The target is a DUF424 domain-containing protein from Thermoproteota: MQEPLVYMKVFEVNGEKLVAICDEEVLGARLKEDKITLYVDPNFYGERLVPLSVALEEAKTATLLNLVGENIVNAAVREGLVHPQAILRVQGVPHAQVIRMTW

The starting binder is a nanobody, numbered sequentially rather than by an antibody scheme: DVQLVESGGGLVQPGGSLRLSCAASGFTFRFSNMGWFRQAPGKEREFIGAINPNGSLIYYADSEQGRFTISRDNSKNTLYLQMNSLRPEDTAVYYCAKLRGVRIVNPSPEDVDYWGQGTLVTVSS

The two are predicted to dock like this:
Amino acid sequence: MQEPLVYMKVFEVNGEKLVAICDEEVLGARLKEDKITLYVDPNFYGERLVPLSVALEEAKTATLLNLVGENIVNAAVREGLVHPQAILRVQGVPHAQVIRMTW
Amino acid sequence: DVQLVESGGGLVQPGGSLRLSCAASGFTFRFSNMGWFRQAPGKEREFIGAINPNGSLIYYADSEQGRFTISRDNSKNTLYLQMNSLRPEDTAVYYCAKLRGVRIVNPSPEDVDYWGQGTLVTVSS
Repeated sequence: MQEPLVYMKVFEVNGEKLVAICDEEVLGARLKEDKITLYVDPNFYGERLVPLSVALEEAKTATLLNLVGENIVNAAVREGLVHPQAILRVQGVPHAQVIRMTW
Repeated sequence: DVQLVESGGGLVQPGGSLRLSCAASGFTFRFSNMGWFRQAPGKEREFIGAINPNGSLIYYADSEQGRFTISRDNSKNTLYLQMNSLRPEDTAVYYCAKLRGVRIVNPSPEDVDYWGQGTLVTVSS
């Protein structure tokens, strides 16, 4: 079974870990809807292309998440990492940011 | 301690431009949602726009209608507001804000974690 591939980049600074993940097909997209713009910047998301399951495991240890795309956002909701109310769609593409206060 | 220090305000003629800067320290700037607000004399603080950590997501309030541009330079821990086609009604104290949560769509002052001291912009008629 082939699962979707996603791009992932990990940033670790001052004891904080940000994981940026986007679906393979949205990397580099420049989207605009009403008063909002979204650029799926390859320098922010486009480090490693990994299976969705690998990205989800990495996301579970992040203090901050930045997710773009139907596959990763829906999977994150199913895993309880993202509240549906935190999802913002720009030209149909979902974006979610999460701050995890595990303590 | 968190500090946000705005600069670049001043007196400008109608139709002119200004670029405001906000120097940030005391927190991980590149991981933070940031925003600009302003407060005109006798009015409540008004949201201008917000930008996420790497600038990939930017939201603007309706009131400026394409005249303002928010950007950030994470290597310099600095947030910017480019204001063009300024009008007398843009006269206000402009505030840099660190947002506490993940909401950048139309945040209210209650969504702000830390405020800057503000910089005065005066647009003379």

The site is built mostly from strands. The binder's CDR1 lies against target Phe11, Val13, Asn14, Glu16, Leu18 and Leu64. CDR2 and the adjoining framework pair, backbone to backbone, with the target strand from Lys35 to Tyr39, while CDR3 reaches target Leu88 and Gln97 to Ile99. All structures and effects here come from comparing computed models of the complex, not from measurement. Each variant is made from the current lead, initially the starting binder.

The first variant puts tyrosine in place of Thr28, valine in place of Ser56 and glutamine in place of Tyr59. Thr28 touches target Val13 and hydrogen-bonds to Asn14, Ser56 pairs with the backbone of target Tyr39, and Tyr59 rests on target Lys35 and Ile36. The combination is expected to weaken binding greatly and is dropped. No reliable binding pose emerges, and no single mutation can be blamed.

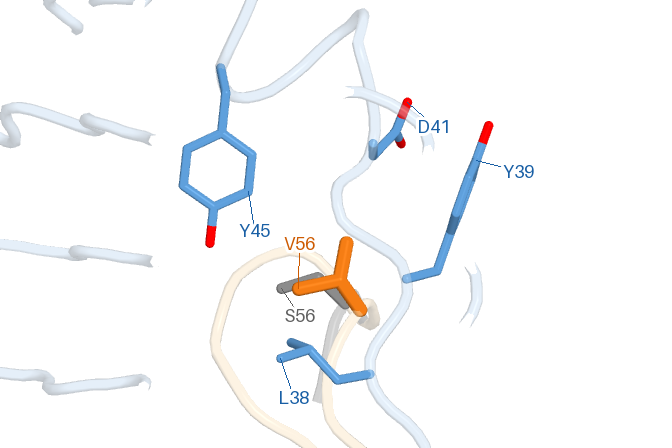
Valine in place of Ser56 near target Leu38, Tyr39, Asp41 and Tyr45, with the old side chain gray, the new one orange and target residues blue. Only one of the repeated predictions is pictured each time, with dashes for its possible hydrogen bonds; the text follows the consensus of the predictions, so the two can differ.

Asparagine in place of Pro53 changes a CDR2 residue that only grazes target Gln97. Predicted binding improves, and this variant becomes the current lead. Asn53 hydrogen-bonds to target Asn66, which suggests that the amide satisfies a polar partner that proline cannot.

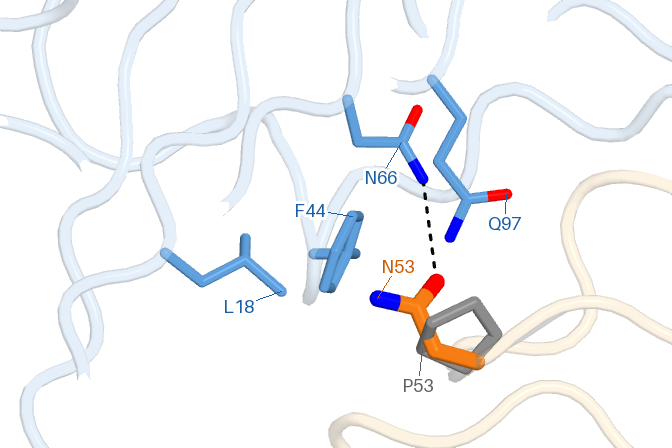
Asparagine in place of Pro53, with target Leu18, Phe44, Asn66 and Gln97.

Leucine in place of Gly101 adds a side chain where CDR3 brushes target Ile99. The mutation is predicted to reduce affinity and is set aside. The leucine finds no lasting contact, and binder Val102 loses its packing against target Gln97, perhaps because the loop rearranges without its flexible glycine.

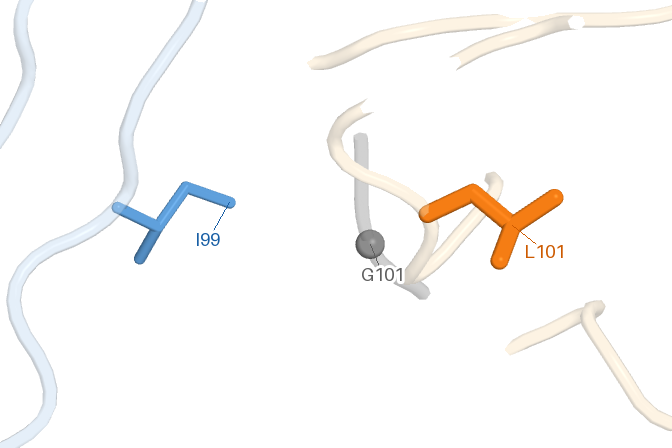
Leucine in place of Gly101, with target Ile99.

Tyrosine in place of Ile58 alters a CDR2 residue whose backbone pairs with target Thr37. Relative to the current lead, the modelled association weakens, so isoleucine stays. Tyrosine keeps the backbone bond and adds packing against Thr37, so the contacts do not explain the loss.

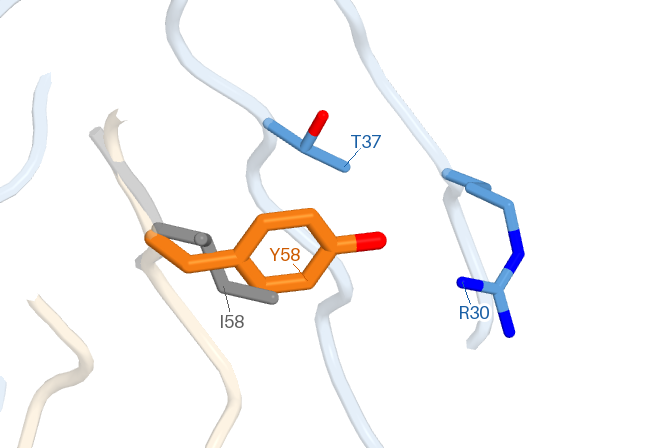
Tyrosine in place of Ile58, with the target's Arg30 and Thr37.

Aspartate in place of Glu110 shortens a CDR3 side chain that has no persistent contact with the target. The computed effect is about neutral, and the mutation is not kept. Aspartate has no partner either and carries the same charge, which probably accounts for the indifference.

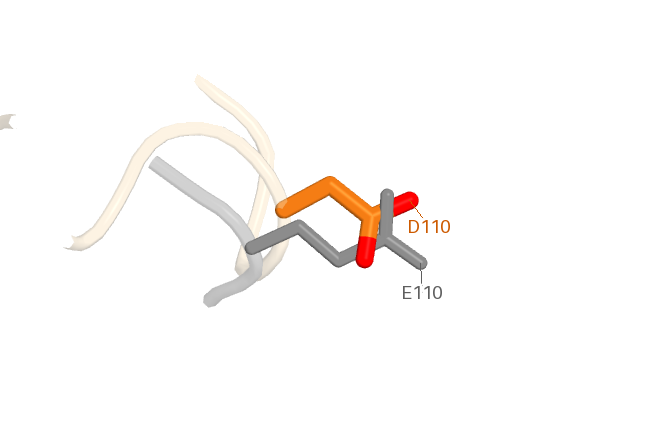
Aspartate in place of Glu110, with no target residue near enough to show.

Tryptophan in place of Tyr59 enlarges the CDR2 ring that rests on target Lys35 and Ile36. Once it is made, the predicted interaction is weaker, and tyrosine is retained. Tryptophan touches the same residues, leaving no evident cause in the contacts.

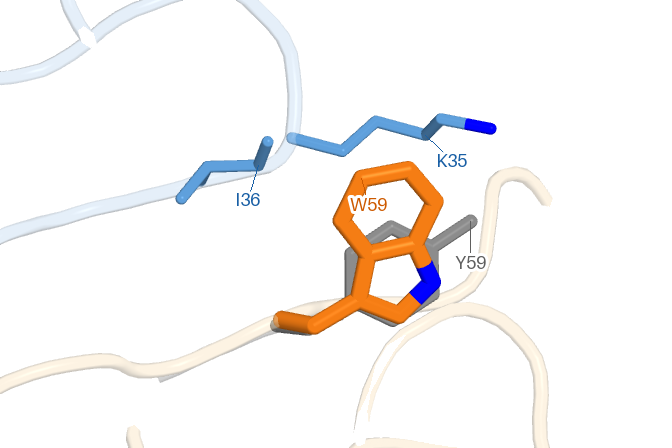
Tryptophan in place of Tyr59, with target Lys35 and Ile36.

Leucine in place of Phe31 removes a CDR1 ring lodged among target Phe11, Val13, Glu16, Leu18 and Leu64. It is expected to weaken binding and is not adopted. Leucine keeps the latter three contacts but loses Phe11 and Val13. It seems too small to span this largely nonpolar patch.

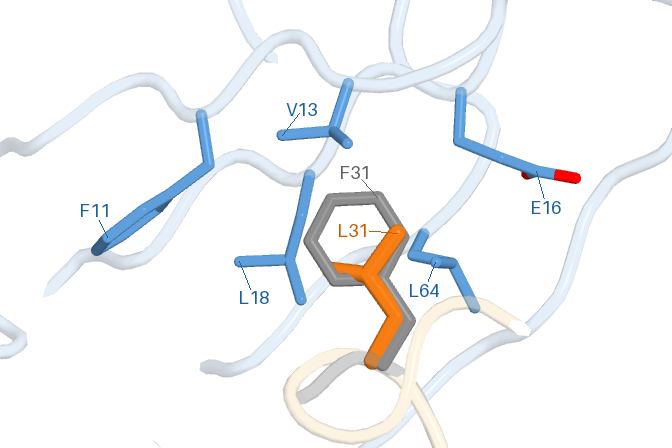
Leucine in place of Phe31, with target Phe11, Val13, Glu16, Leu18 and Leu64.

The next variant combines aspartate in place of Asn52, leucine in place of Gly101 and proline in place of Asn106. In CDR2, Asn52 lightly touches target Asn66, His95 and Gln97. In CDR3, Gly101 brushes target Ile99 and Asn106 has no regular partner. Predicted binding improves, and all three mutations enter the current lead.

Asp52 hydrogen-bonds to target Asn66, while Leu101 and Pro106 make no lasting contact. Binder Asn53 gains a bond to target Gln97, and binder Ser56 another to the backbone of target Tyr39. A better organized polar network may be responsible, but no mutation can be credited individually, and Leu101 alone was unfavorable.

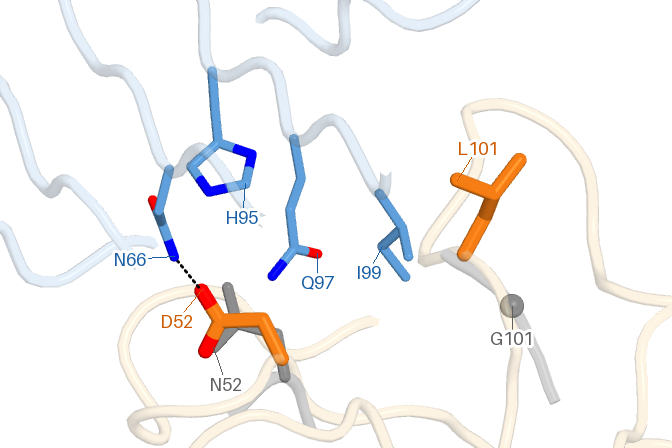
Aspartate in place of Asn52 and leucine in place of Gly101, with target Asn66, His95, Gln97 and Ile99.

Isoleucine in place of both Arg30 and Phe31 comes together with methionine in place of Ser56. Binder Arg30 leans on target Phe11, Phe31 covers its nonpolar patch, and Ser56 bonds to the backbone of target Tyr39. Incorporating the set is predicted to reduce affinity sharply, and it is discarded. The complex cannot be modelled with confidence, so the cause stays open. The earlier variant with no reliable pose also replaced Ser56, but neither isolates that change.

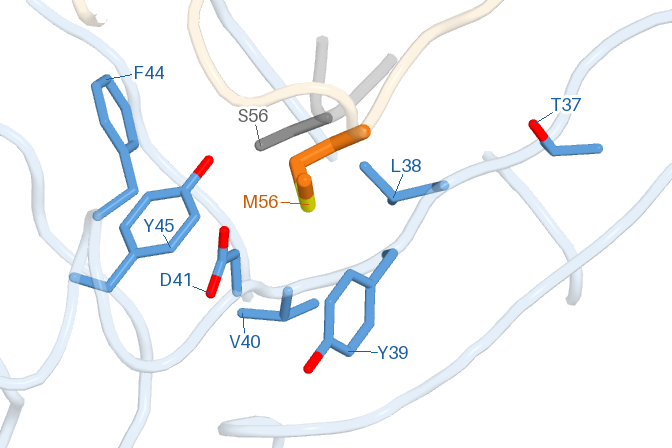
Methionine in place of Ser56, with target Thr37 to Asp41, Phe44 and Tyr45.

Serine in place of Leu57 shrinks a CDR2 side chain nestled against target Ile36, Leu38, Leu88 and His95. The modelled association is weaker than in the current lead, which keeps leucine. Serine hydrogen-bonds to target His95, binder Asp52 gains some packing, and binder Ser56 trades a bond to target Tyr39 for one to Tyr45. These adjustments apparently do not repay the lost hydrophobic burial.

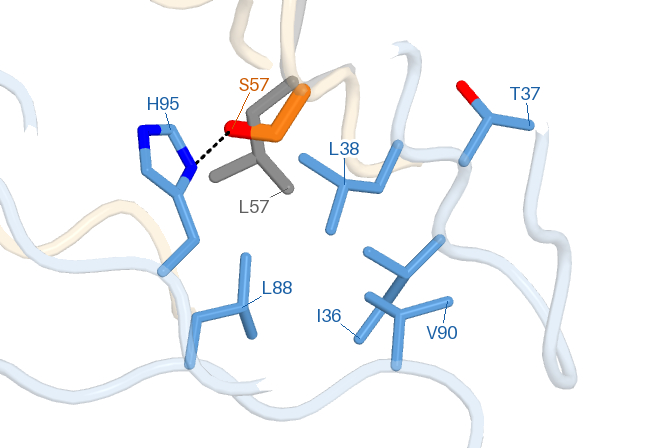
Serine in place of Leu57, with target Ile36 to Leu38, Leu88, Val90 and His95.

Valine in place of Ile104 trims a CDR3 residue that just reaches target Leu88. The computed effect is favorable, and the mutation is carried forward. Valine only skims target Gln85, Ile87 and Leu88, but binder Phe31 now also meets target Lys17, and the backbone of binder Glu64 bonds to target Lys35. The benefit may come from a small resettling of the whole binder.

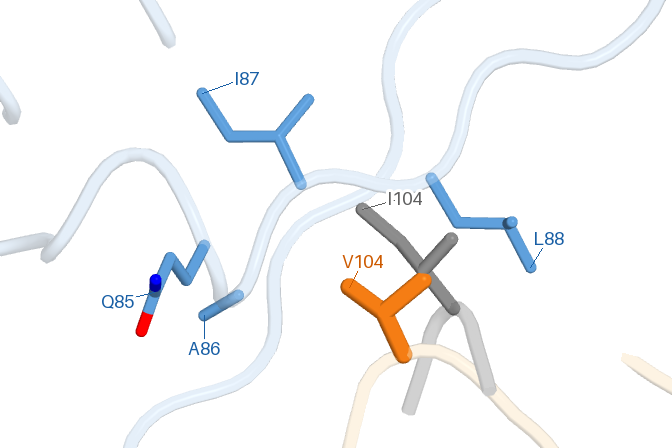
Valine in place of Ile104, with target Gln85 to Leu88.

Leucine in place of Phe31 returns, now that the ring's contacts include target Lys17. With this mutation the predicted interaction is severely undermined, and phenylalanine stays. Leucine misses target Phe11, Val13 and Lys17. Binder Leu57 also leaves target Leu88, and binder Glu64 loses its bond, suggesting that the ring helps seat distant parts of the interface.

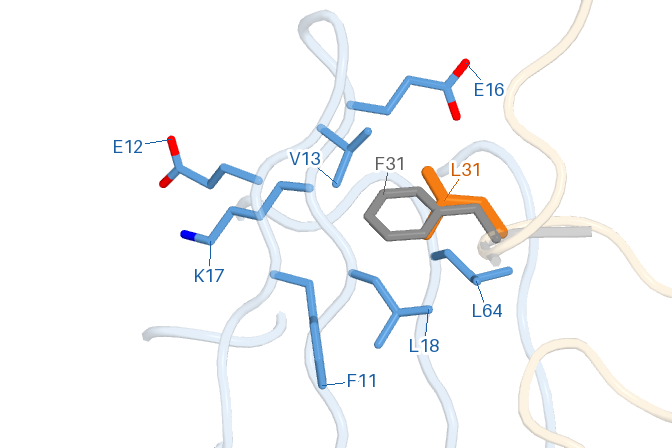
Leucine in place of Phe31, with target Phe11 to Val13, Glu16 to Leu18, and Leu64.

Phenylalanine in place of Thr28 replaces the CDR1 residue that touches target Val13 and bonds to Asn14. It is expected to weaken binding greatly and is rejected. The ring lies against target Val13, Asn14 and Glu16, but the hydrogen bond disappears, as does that of binder Glu64. This partly polar edge probably suits a small hydroxyl-bearing residue better.

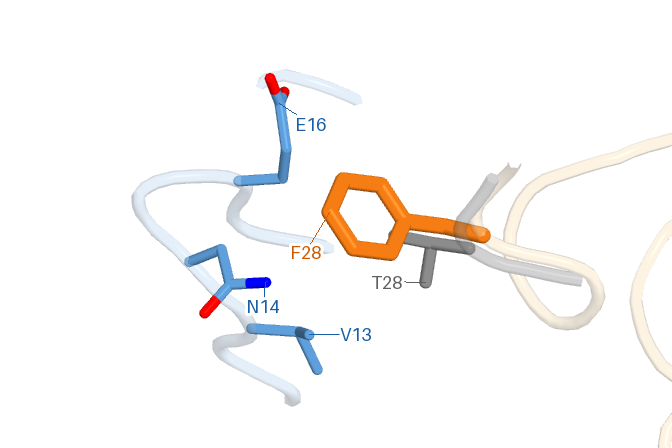
Phenylalanine in place of Thr28, with target Val13, Asn14 and Glu16.

Tyrosine in place of Phe31 adds a hydroxyl to the ring covering the patch around target Phe11 and Leu18. Predicted binding deteriorates steeply, and the current lead stands. Tyrosine bonds to the backbone of target Val13 and Glu16 but no longer packs against Phe11, Val13 or Lys17. Binder Thr28 and Glu64 lose contacts too. Satisfying the hydroxyl seems to pull the ring out of its seat.

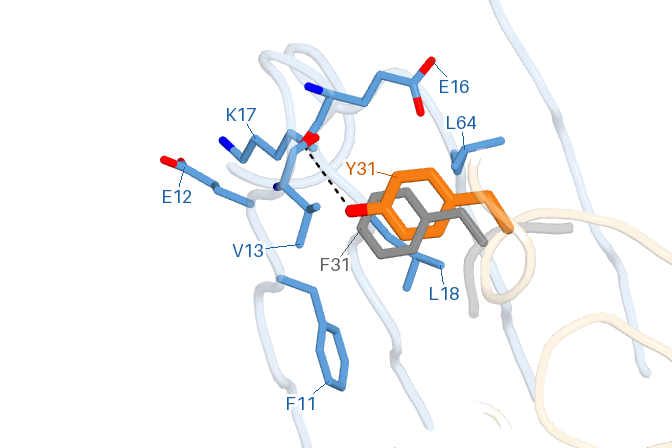
Tyrosine in place of Phe31, with target Phe11 to Val13, Glu16 to Leu18, and Leu64.

Proline in place of Val102 changes a CDR3 residue that by now only grazes target Gln97. Incorporating it is predicted to boost affinity, and it joins the current lead. Proline has no stable contact itself. Binder Arg103 gains a bond to the backbone of target His95 and binder Thr28 one to target Glu16, although binder Asp52 loses one to His95. Proline may hold the loop in a shape that presents its neighbor well.

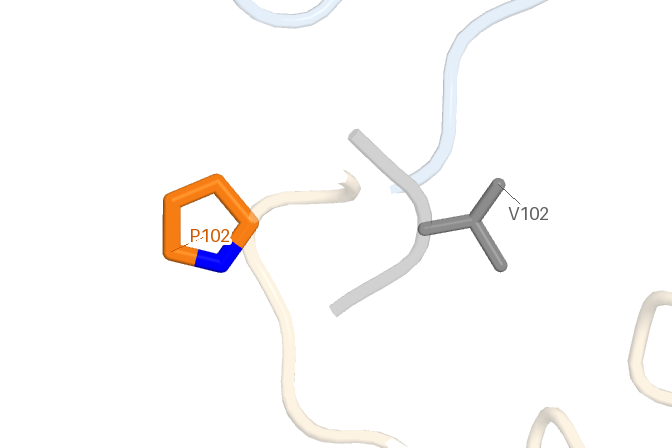
Proline in place of Val102, with the old binder laid onto the new pose and no target residue near enough to show.

Aspartate in place of Ile58 brings a charge to the position paired with target Thr37. The modelled association is essentially unaltered, and isoleucine remains. The backbone bond persists, consistent with a mainly backbone role, though the tyrosine variant shows that the side chain can still matter.

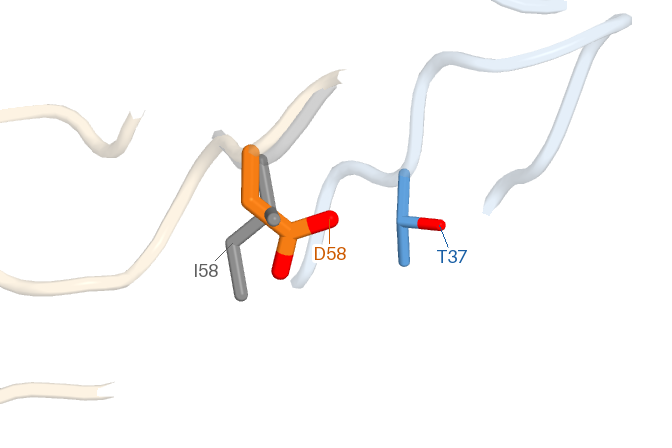
Aspartate in place of Ile58, with target Thr37.

Another variant has asparagine in place of Asp52, leucine in place of Asn54 and lysine in place of Arg103. Asp52 bonds to target Asn66, Asn54 rests on target Phe44, and Arg103 lies on target Leu88 while bonding to His95. The computed effect is strongly unfavorable, and none is kept.

Leu54 spreads over target Phe11, Leu18, Phe44, Tyr45 and Asn66. However, binder Asn52 merely packs against target Gln97, binder Lys103 disengages, and binder Asn53 and Thr28 each lose a hydrogen bond. Added packing appears not to replace the polar network, although the three mutations cannot be judged separately.

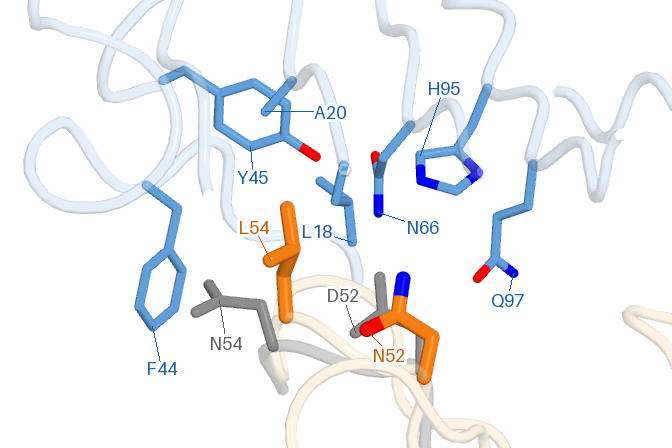
Leucine in place of Asn54 and asparagine in place of Asp52, with target residues including Phe44, Tyr45, Asn66 and Gln97.

Asparagine in place of Phe31 sets a small amide where the ring spans the patch from target Phe11 to Leu64. Once it is made, the predicted interaction is far weaker, and the mutation is dropped. Asparagine bonds to target Glu16 but packs only against Leu64, and binder Thr28 loses its hold on target Val13 and Glu16. The likely cost is an uncovered nonpolar surface.

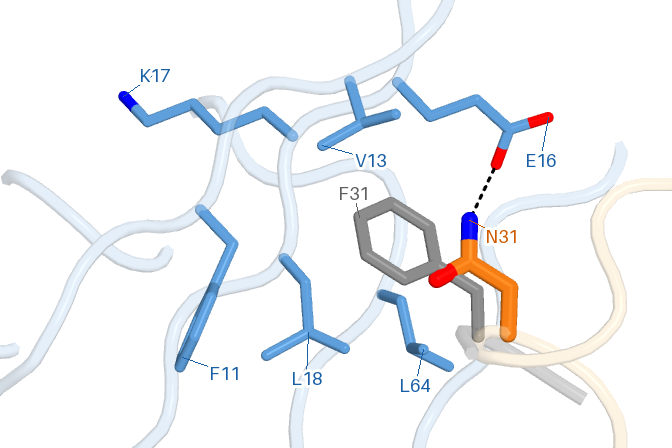
Asparagine in place of Phe31, with target Phe11, Val13, Glu16 to Leu18, and Leu64.

Tryptophan in place of Tyr59 is tried again, with the tyrosine now resting only on target Ile36. It is expected to weaken binding and is not retained. The larger ring also reaches target Leu88, and binder Asp52 regains its bond to target His95. Binder Thr28 and Arg103, however, lose the bonds they gained with Pro102, possibly because the extra bulk shifts the fit.

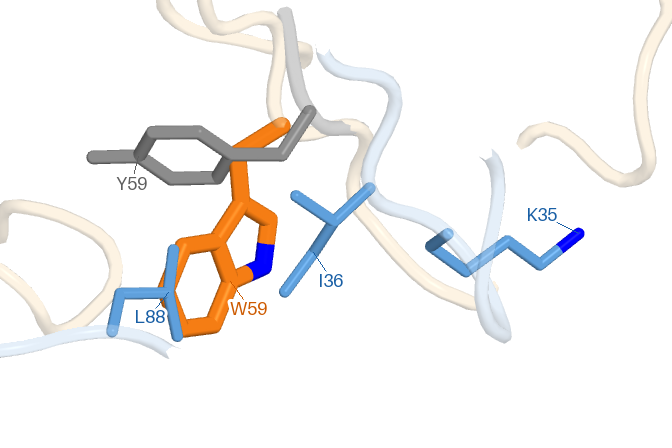
Tryptophan in place of Tyr59, with target Lys35, Ile36 and Leu88.

The best design carries Asp52, Asn53, Leu101, Pro102, Val104 and Pro106. Its interface is modelled with confidence, and it is predicted to bind far better than the starting nanobody. Its sequence is: DVQLVESGGGLVQPGGSLRLSCAASGFTFRFSNMGWFRQAPGKEREFIGAIDNNGSLIYYADSEQGRFTISRDNSKNTLYLQMNSLRPEDTAVYYCAKLRLPRVVPPSPEDVDYWGQGTLVTVSS

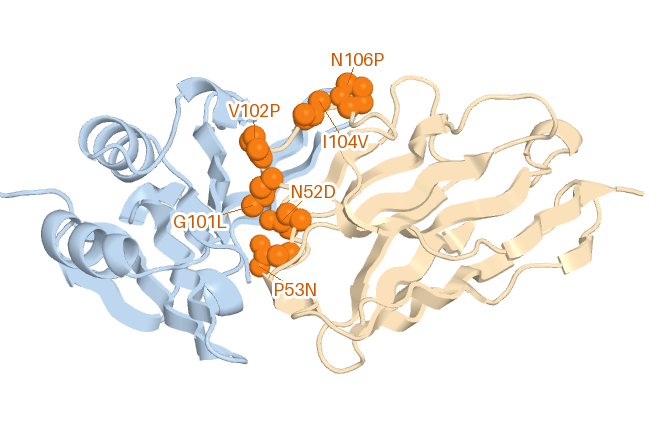
The final complex, with the target pale blue, the binder pale orange and the side chains that differ from the start as orange spheres.

Against this target, the predictions favor two hydrophobic anchors on the binder. One is phenylalanine at position 31, on the patch around target Phe11, Val13 and Leu18, where leucine, tyrosine and asparagine all fall short. The other is leucine at 57, against target Ile36, Leu38, Leu88 and His95. Beside it, binder positions 56, 58 and 60 pair with the backbone of target Tyr39, Thr37 and Lys35.

The favored designs also supply hydrogen-bonding side chains: Thr28 for target Asn14 and Glu16, Asp52 and Asn53 for the region of target Asn66 and Gln97, and Arg103 for target His95. Of these, only positions 28 and 53 are tested singly. In CDR3, proline at 102 and valine at 104 improve predicted binding with little direct contact, probably through loop shape.

The predictions disfavor aromatic bulk at binder position 28, tyrosine at 58 and tryptophan at 59, and they suggest caution in replacing Ser56. A new contact tends not to help when it costs an anchor's packing or disrupts the surrounding hydrogen bonds.